The binder covers a patch of strands and loops on a cyclophilin-like domain-containing protein from Sphingobacterium, where aromatic side chains lie among acidic and basic ones. It is a nanobody of 121 residues, numbered sequentially along the chain rather than by an antibody scheme.

Target sequence: MKLKITKGDKVITAILYENPTTRDFIAQLPLTVDMEDFAGKEKIFYPPKKLSTTERKAVSDPKIGDINVYAPWGNIAIFYGSYSGSRDLIRIGKITEGMDSFNVTGTVKNVYFELVEQ

Starting nanobody: QVQLQESGGGLVQAGGSLRLSCAASGRTSSIKAMGWFRQAPGKEREFVAAIRWSSGITNYADSVKGRFTISRDNAKNTVYLQMNSLKPEDTAVYYCAAPVLDSSDSRSDYWGQGTQVTVSS

Here is the predicted structure of the unmutated complex.
Amino acid sequence: MKLKITKGDKVITAILYENPTTRDFIAQLPLTVDMEDFAGKEKIFYPPKKLSTTERKAVSDPKIGDINVYAPWGNIAIFYGSYSGSRDLIRIGKITEGMDSFNVTGTVKNVYFELVEQ
Amino acid sequence: QVQLQESGGGLVQAGGSLRLSCAASGRTSSIKAMGWFRQAPGKEREFVAAIRWSSGITNYADSVKGRFTISRDNAKNTVYLQMNSLKPEDTAVYYCAAPVLDSSDSRSDYWGQGTQVTVSS
């Protein structure tokens, strides 16, 4: 499954993995959200509906471009900086193109998320 | 800045109940969620429960589902954790937490000082 993220005139592409958390995210698309910066290494937002957190595996190979859910708060986190794995993170996908568009500090307004055909 | 103050901890026998409170003060308009974590001696801090401020969506650790209930009072900037059917393994320091929104110091979430809960058999 492919995800298209539109930030102004920039397009970012990602792949989404198959799991219960990802299915709950996909069911809420399309979305327009403001993304906030967390710790200078990730952009986050809170989906309007609950995401399943019942299938967890520790993130053992953290990479820049990862798209995770932080299970305690239920937020989407897109990592543009290095991070350590955690049992509280659920992998839902990864950025495949356009990652540099998130390598800015501060809030990013009006980011459009949509599922696209593969 | 946001300050978090827990209350309601104590000693209780197994099978008993306690209600924890966490009051938020300071720049509370930025709060998107609040919740509880706990840390038992010799263990890592673990998630317990959280509630999203505006929507009321809740999330619980599997170990506490059906026994603990998180709720909020938006007017008082307060969350509550009702803990029923307590077990000795629930013994821990319980911390209130809230996520940092666009923090300039790049630190983790806001945390309270913690309140001790001890469940005796």
């Amino acid at each position: 499954m492919k995800l298209k993220i539109t930030k102004g005139d920039k397009v970012i592409t990602a792949i989404l993995y198959e799991n219960p958390t990802t299915r709950d995210f996909i069911a809420q698309l399309p979305l327009t959200v403001d993304m906030e910066d967390f710790a200078g290494k990730e952009k986050i937002f809170y989906p309007p509906k609950k995401l399943s957190t019942t299938e967890r595996k520790a993130v053992s190979d953290p990479k820049i471009g990862d798209i995770n859910v932080y299970a305690p708060w239920g937020n989407i986190a897109i990592f543009y900086g290095s991070y350590s794995g955690s049992r509280d993170l659920i992998r839902i996908g990864k950025i495949t193109e356009g990652m540099d568009s998130f390598n800015v500090t501060g809030t990013v307004k009006n980011v459009y998320f949509e599922l696209v055909e593969q | 800045q946001v300050q978090l103050q827990e209350s309601g901890g104590g000693l209780v026998q197994a099978g008993g109940s306690l209600r924890l409170s966490c009051a938020a003060s300071g720049r509370t308009s930025s709060i998107k969620a609040m919740g509880w974590f706990r840390q038992a001696p010799g263990k890592e801090r673990e998630f317990v429960a959280a509630i999203r401020w505006s929507s009321g969506i809740t999330n619980y650790a599997d170990s506490v589902k059906g026994r603990f209930t998180i709720s909020r009072d938006n007017a008082k900037n307060t969350v509550y954790l009702q803990m029923n059917s307590l077990k000795p393994e629930d013994t821990a320091v319980y911390y209130c937490a809230a996520p940092v929104l666009d923090s300039s110091d790049s630190r983790s979430d806001y945390w309270g000082q913690g309140t001790q809960v001890t469940v005796s058999s």

All structures and binding effects described here are computed predictions, and none has been measured. Each variant is made from the reference, meaning the best design so far, and compared with it. Mutations are always in the binder.

## R52→D

Q: In CDR2, R52 rests against the target's Y46 and hydrogen-bonds to the backbone of its P47. Is predicted binding preserved, improved or reduced following R52→D?

A: Greatly reduced, and the variant has no reliable docked position. Aspartate is much shorter than arginine and cannot donate a hydrogen bond to a backbone carbonyl, so it probably gives up both interactions.

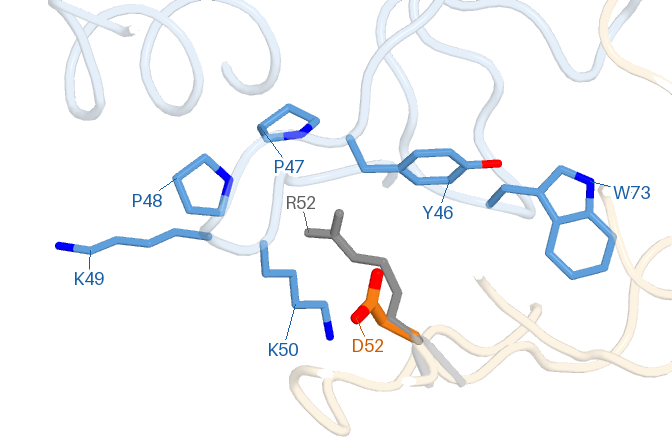
R52→D, overlaid on the reference pose near the target's Y46 and P47, with the old side chain gray, the new one orange and target residues blue. Throughout, dashed lines are the polar contacts of just the one model drawn; the text counts only contacts that most of the models share.

## P99→R

Q: P99 in CDR3 lies against the target's W73. With P99→R, would the binder be expected to hold on more firmly?

A: No, less firmly, and its placement becomes uncertain. A long, positively charged side chain may be hard to accommodate where a compact one sits beside the tryptophan.

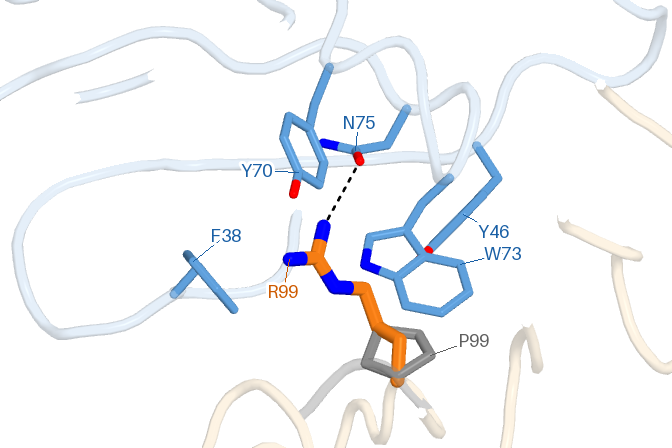
P99→R with the target's F38, Y46 and W73.

## A98→P

Q: A98, also in CDR3, only grazes the target's W73. Where does the prediction put A98→P: stronger binder, weaker binder or no change?

A: Much weaker binder, with no trustworthy pose. So light a contact hardly explains the loss. Proline removes a backbone NH and restricts the chain's angles, which could distort the base of CDR3.

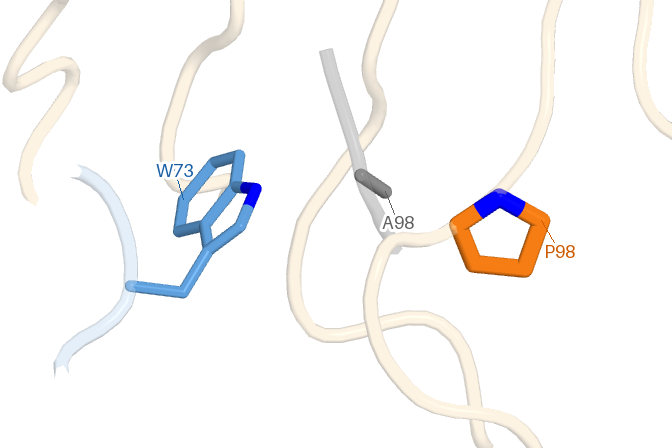
A98→P beside the target's W73.

## G35→F

Q: G35, at the end of CDR1, makes only glancing contact with the target's W73. What consequence is G35→F predicted to have for binding?

A: Binding becomes far weaker, and no clear complex emerges. Glycine's lack of a side chain may be what leaves room for W73, and a phenyl ring would compete for that space.

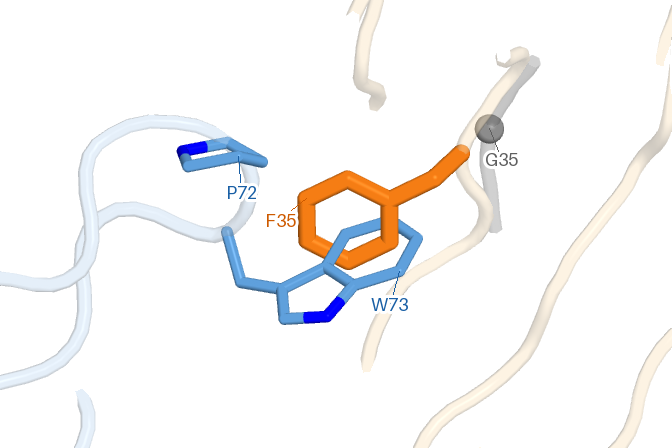
G35→F, overlaid on the reference pose, with the target's P72 and W73.

## A50→W

Q: The methyl group of A50 in CDR2 sits against the target's W73. Does the A50→W variant gain or lose predicted affinity relative to the reference?

A: It loses a great deal, and its docking is unresolved. Aromatic rings can stack well, but only if there is space. The new indole probably crowds the target's own.

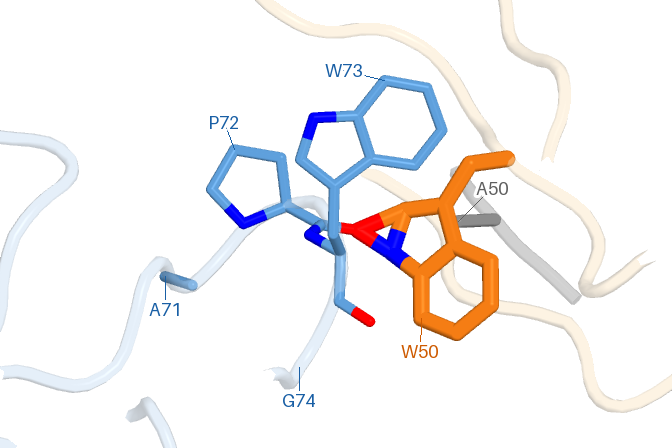
A50→W with the target's A71, P72, W73 and G74.

## V100→Y

Q: V100 in CDR3 just brushes the target's F38. How does V100→Y affect modelled binding?

A: The effect is neutral, with binding about the same, and the reference stays. Tyrosine also does no more than brush F38. This position seems to have room for a ring without putting it to use.

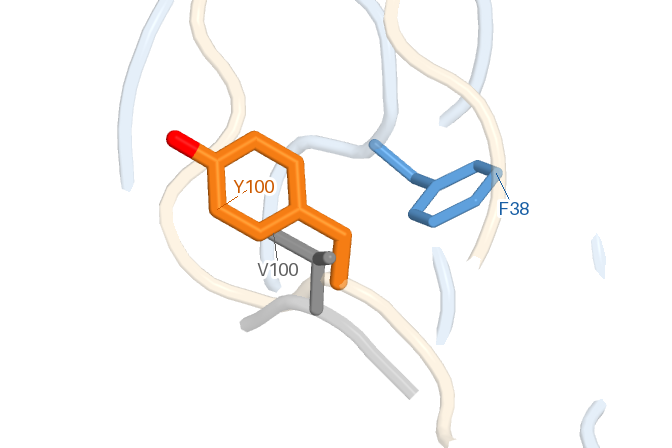
V100→Y near the target's F38.

## R52→K

Q: R52→K keeps the positive charge of the arginine that meets the target's Y46 and P47 backbone. Is predicted binding preserved, improved or reduced?

A: Sharply reduced, with no dependable pose. Charge alone appears insufficient. Lysine lacks the flat guanidinium group that can lie against a ring while donating hydrogen bonds.

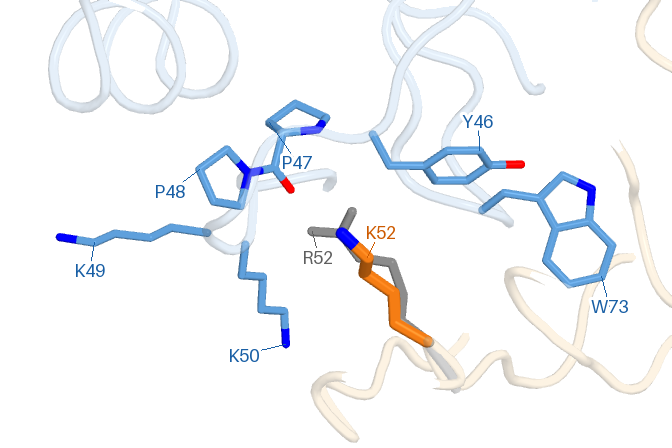
R52→K, overlaid on the reference pose, with the target's Y46, P47 and W73.

## L101→N

Q: L101 in CDR3 leans on the target's E36. Would L101→N give a firmer predicted hold?

A: Yes, a firmer one, and this variant becomes the reference. N101 itself makes no lasting contact with the target, but the binder's R107 now packs against the target's F38. Removing a greasy side chain from beside a carboxylate may let CDR3 settle more favourably, so the benefit looks indirect.

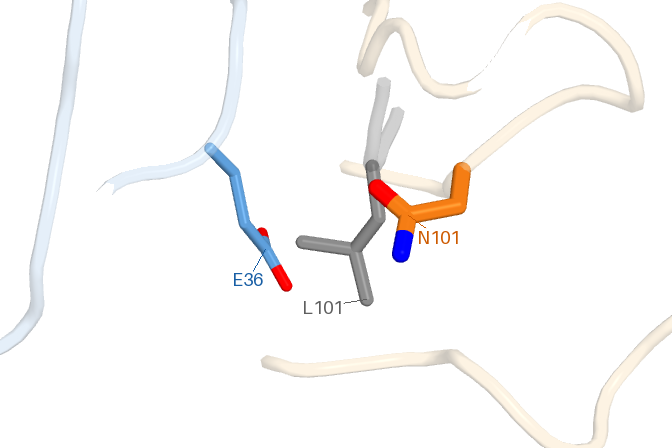
L101→N near the target's E36.

## R52→P

Q: The reference now carries N101 and still has R52, the partner of the target's Y46 and P47. Is R52→P predicted to make a stronger binder, a weaker binder or no change?

A: A far weaker binder, whose position on the target is uncertain. Proline has neither arginine's reach nor its hydrogen-bond donors, and it may also strain CDR2.

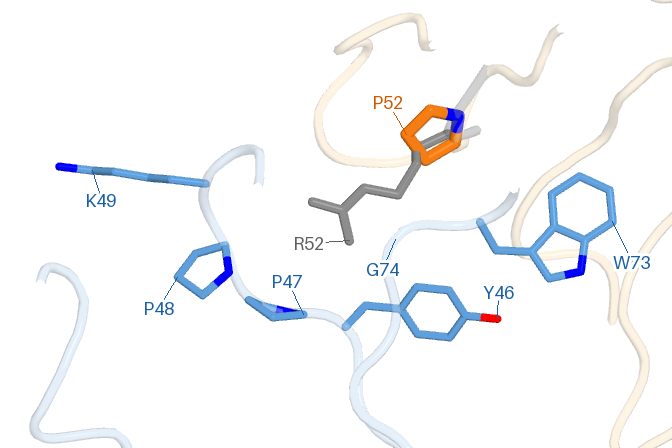
R52→P, overlaid on the reference pose, with the target's Y46, P47 and W73.

## P99→F

Q: P99→F puts an aromatic ring in place of the proline that touches the target's W73. What is the expected consequence for binding?

A: Binding becomes much weaker, and no convincing pose is found. Although aromatic target residues lie close by, the gap between them is probably too tight for another ring.

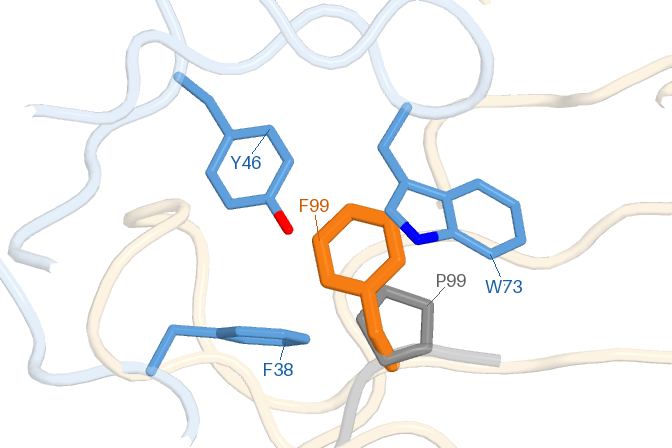
P99→F, overlaid on the reference pose, with the target's F38, Y46 and W73.

## P99→L

Q: P99→L offers the target's W73 a branched aliphatic neighbour instead of proline. Is affinity predicted to be gained or lost?

A: It is lost by a wide margin, again without a settled pose. Together with the phenylalanine result, this suggests that added hydrophobic bulk does not suit position 99.

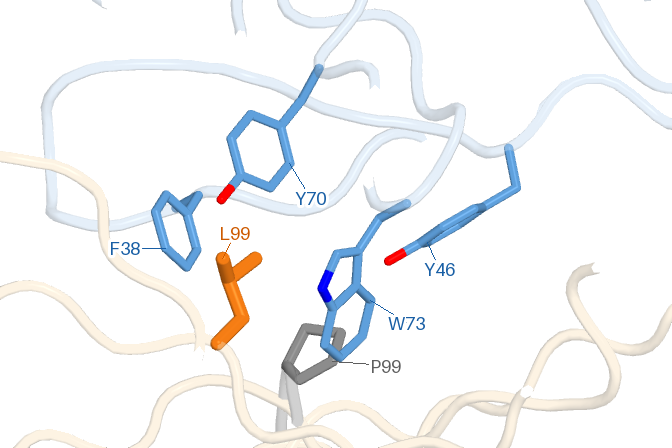
P99→L among the target's F38, Y46, Y70 and W73.

## R52→Y

Q: R52→Y swaps the arginine lying against the target's Y46 and bonding to its P47 for a ring with a hydroxyl. What is the effect on computed binding?

A: Strongly unfavourable: binding suffers and the docking is unclear. Tyrosine can both pack and donate a hydrogen bond, but its rigid shape probably cannot do so where arginine does.

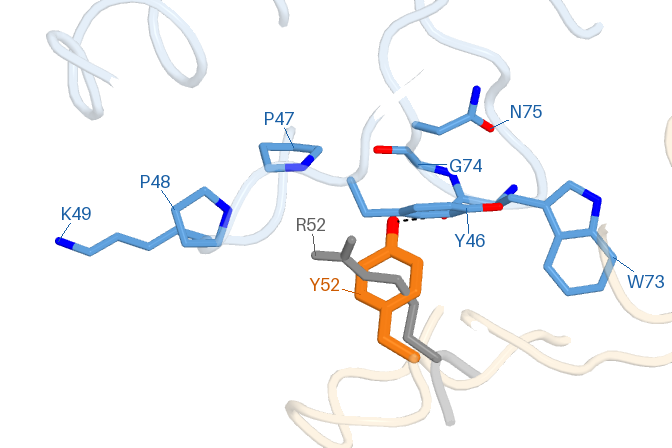
R52→Y with the target's Y46, P47 and W73.

## A50→G

Q: A50→G removes the methyl group that contacts the target's W73. Is predicted binding preserved, improved or reduced?

A: Improved, and the new reference carries G50 along with N101. G50 only skims the target's P72 and W73. Elsewhere, the binder's P99 now packs against the target's F38, and N101 hydrogen-bonds to the backbone of the target's D37. The extra room may let W73 seat more comfortably and bring CDR3 closer.

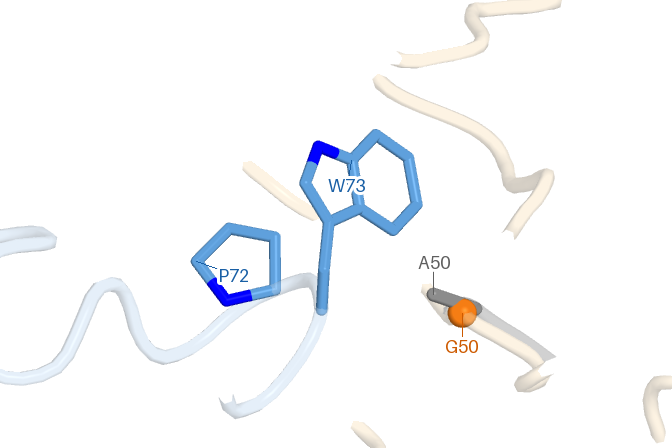
A50→G beside the target's P72 and W73.

## R52→P with G50 present

Q: In this reference, R52 lies on the target's Y46 and hydrogen-bonds to the backbones of its P47 and W73. Would R52→P be expected to tighten the hold here?

A: No, it loosens it considerably. This time there is a pose to inspect: P52 still touches Y46, but the hydrogen bonds are gone. The binder's N59 also loses its bond to the target's A71 backbone, and its A97 comes away from W73. Arginine thus seems to steady the surrounding interface as well.

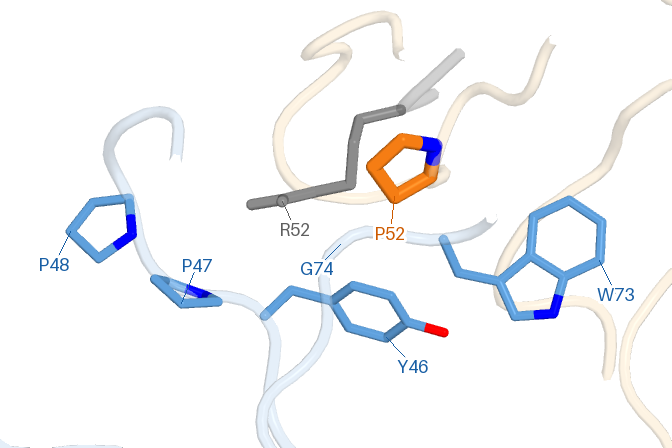
R52→P with the target's Y46, P47, P48 and W73.

## G50→Q

Q: G50 is in faint contact with the target's P72 and W73. Does G50→Q give a stronger predicted binder, a weaker one or no change?

A: A much weaker one, which cannot be placed reliably. Glycine outperforms alanine here, while glutamine and tryptophan both fare badly, so the likeliest requirement is simply space.

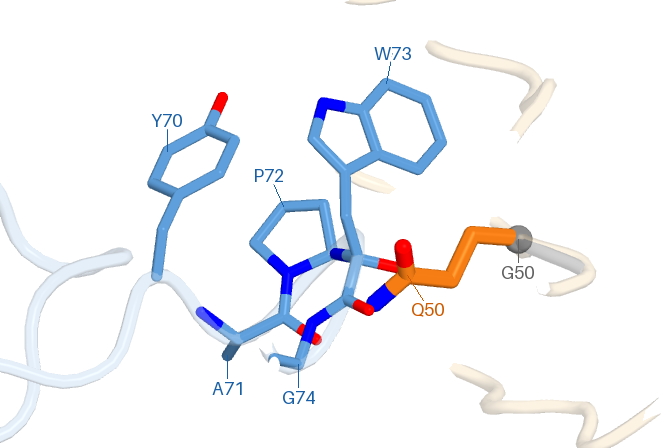
G50→Q, overlaid on the reference pose, with the target's A71, P72 and W73.

## K32→L

Q: K32 in CDR1 lies against the target's Y46. What does K32→L do to predicted binding?

A: Binding becomes weaker. Leucine keeps the contact with Y46, but the binder's P99 no longer packs against the target's F38. Lysine's charge may be useful near the target's E36, although the contacts show no salt bridge and leave the cause open.

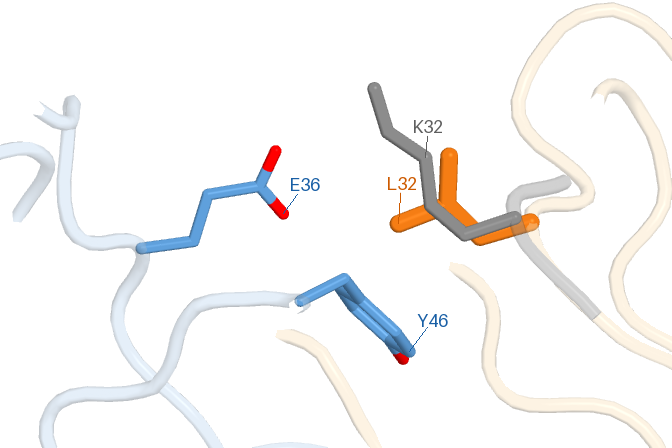
K32→L with the target's E36 and Y46.

## P99→D

Q: P99 now packs against both F38 and W73 of the target. Does the P99→D variant gain or lose modelled affinity?

A: It gains affinity and becomes the reference, retaining G50 and N101. D99 trades that packing for a hydrogen bond to the target's Y46, and other CDR3 contacts shift. The binder's N101 now bonds to the target's E36 instead of the D37 backbone, S106 bonds to D37, and the binder's D105 pairs backbone to backbone with the target's G106.

A short carboxylate is a good acceptor for a tyrosine hydroxyl, which arginine, phenylalanine and leucine are not. That bond, perhaps helped by a freer backbone, may position the loop for its new contacts.

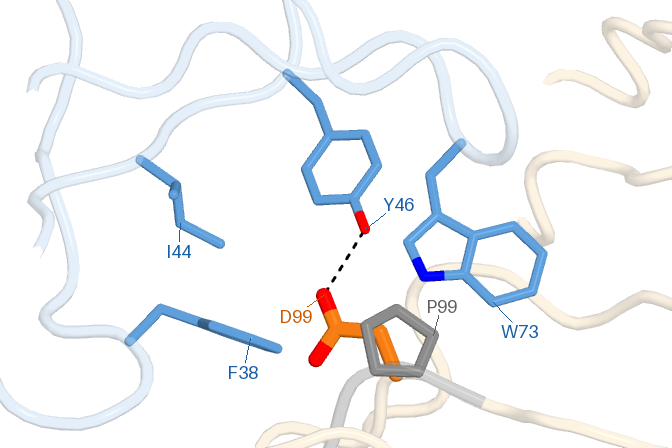
P99→D with the target's F38, I44, Y46 and W73.

## N59→D

Q: N59, at the end of CDR2, packs against the target's T53 and hydrogen-bonds to it and to the backbone of the target's A71. How does N59→D affect predicted binding?

A: Very unfavourably. D59 keeps a hydrogen bond to T53, packs against the target's K50 and forms salt bridges with K50 and R56, but the bond to A71 disappears. In CDR3, D99 gains packing with W73, while D105 loses its bond to G106, S106 its packing with D37, and D109 its packing with W73.

Aspartate lacks the amide NH₂ that can donate to a backbone carbonyl. Losing that anchor probably shifts the binder, and the new salt bridges do not compensate.

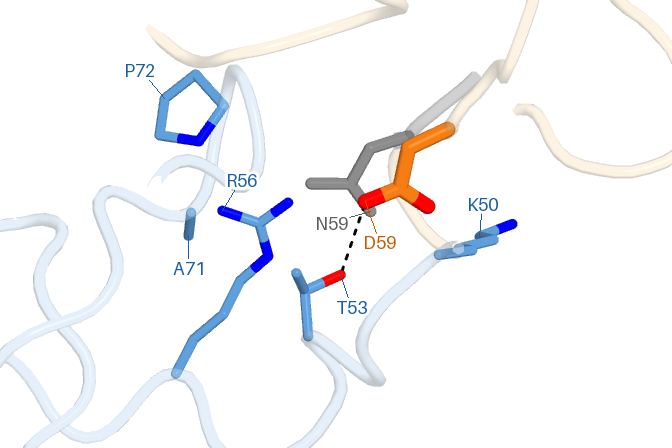
N59→D with the target's K50, T53, R56 and A71.

## N59→L

Q: N59→L puts a nonpolar side chain of similar size in place of the asparagine bonded to the target's T53 and A71. Is predicted binding preserved, improved or reduced?

A: Heavily reduced, with no credible pose. Leucine can form neither hydrogen bond. Like the aspartate result, this points to a need for the amide itself.

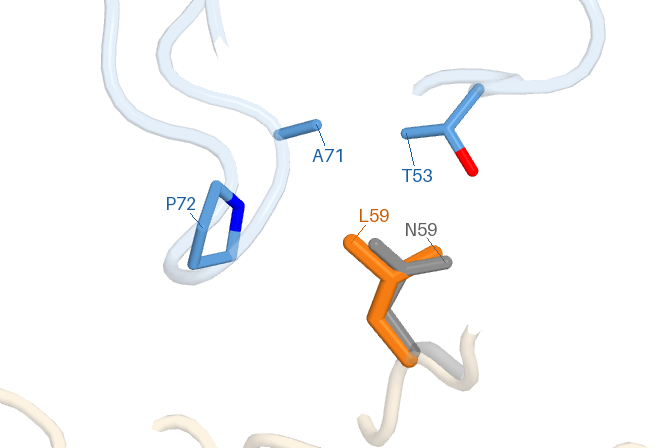
N59→L, overlaid on the reference pose, with the target's T53, A71 and P72.

## What this target wants from a binder

The best design combines A50→G, P99→D and L101→N. It is predicted to bind far better than the starting nanobody, with a confidently modelled interface.

Final sequence: QVQLQESGGGLVQAGGSLRLSCAASGRTSSIKAMGWFRQAPGKEREFVAGIRWSSGITNYADSVKGRFTISRDNAKNTVYLQMNSLKPEDTAVYYCAADVNDSSDSRSDYWGQGTQVTVSS

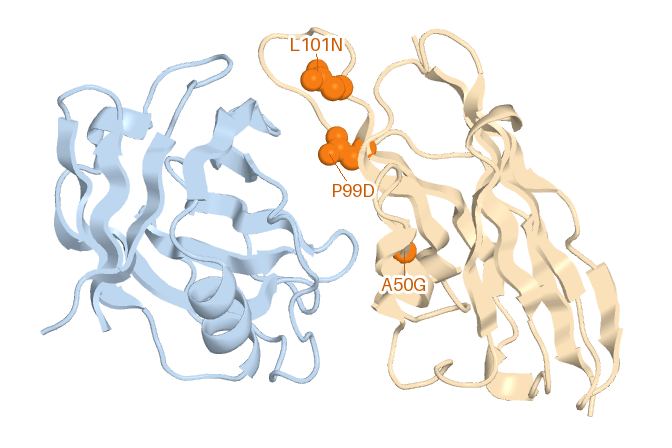
The final complex, with the target pale blue, the binder pale orange and side chains that differ from the start shown as orange spheres.

The predictions favour a binder that makes room for the target's W73. The binder's A33, F37, R52, A97 and D109 surround that ring, with D109 hydrogen-bonding to it, while F37 and F47 cover the neighbouring P72. Glycine is preferred at positions 35 and 50, and alanine over proline at 98.

In CDR2, they favour arginine at 52, for the target's Y46 and P47 backbone, and asparagine at 59, for T53 and the A71 backbone. Even the close substitutes lysine and aspartate, respectively, fare badly. In CDR1, lysine suits position 32 better than leucine.

In CDR3, they favour short polar side chains: aspartate at 99 for the target's Y46, and asparagine at 101 for E36. The binder's D105, S106 and R107 extend the interface, with R107 forming a salt bridge to E36, though no variant tests these residues. Position 100 accepts valine or tyrosine about equally.

The predictions argue against adding bulk around W73, placing large hydrophobic or basic side chains at 99, and giving up hydrogen bonds to the target's backbone at 52 or 59, even in exchange for salt bridges.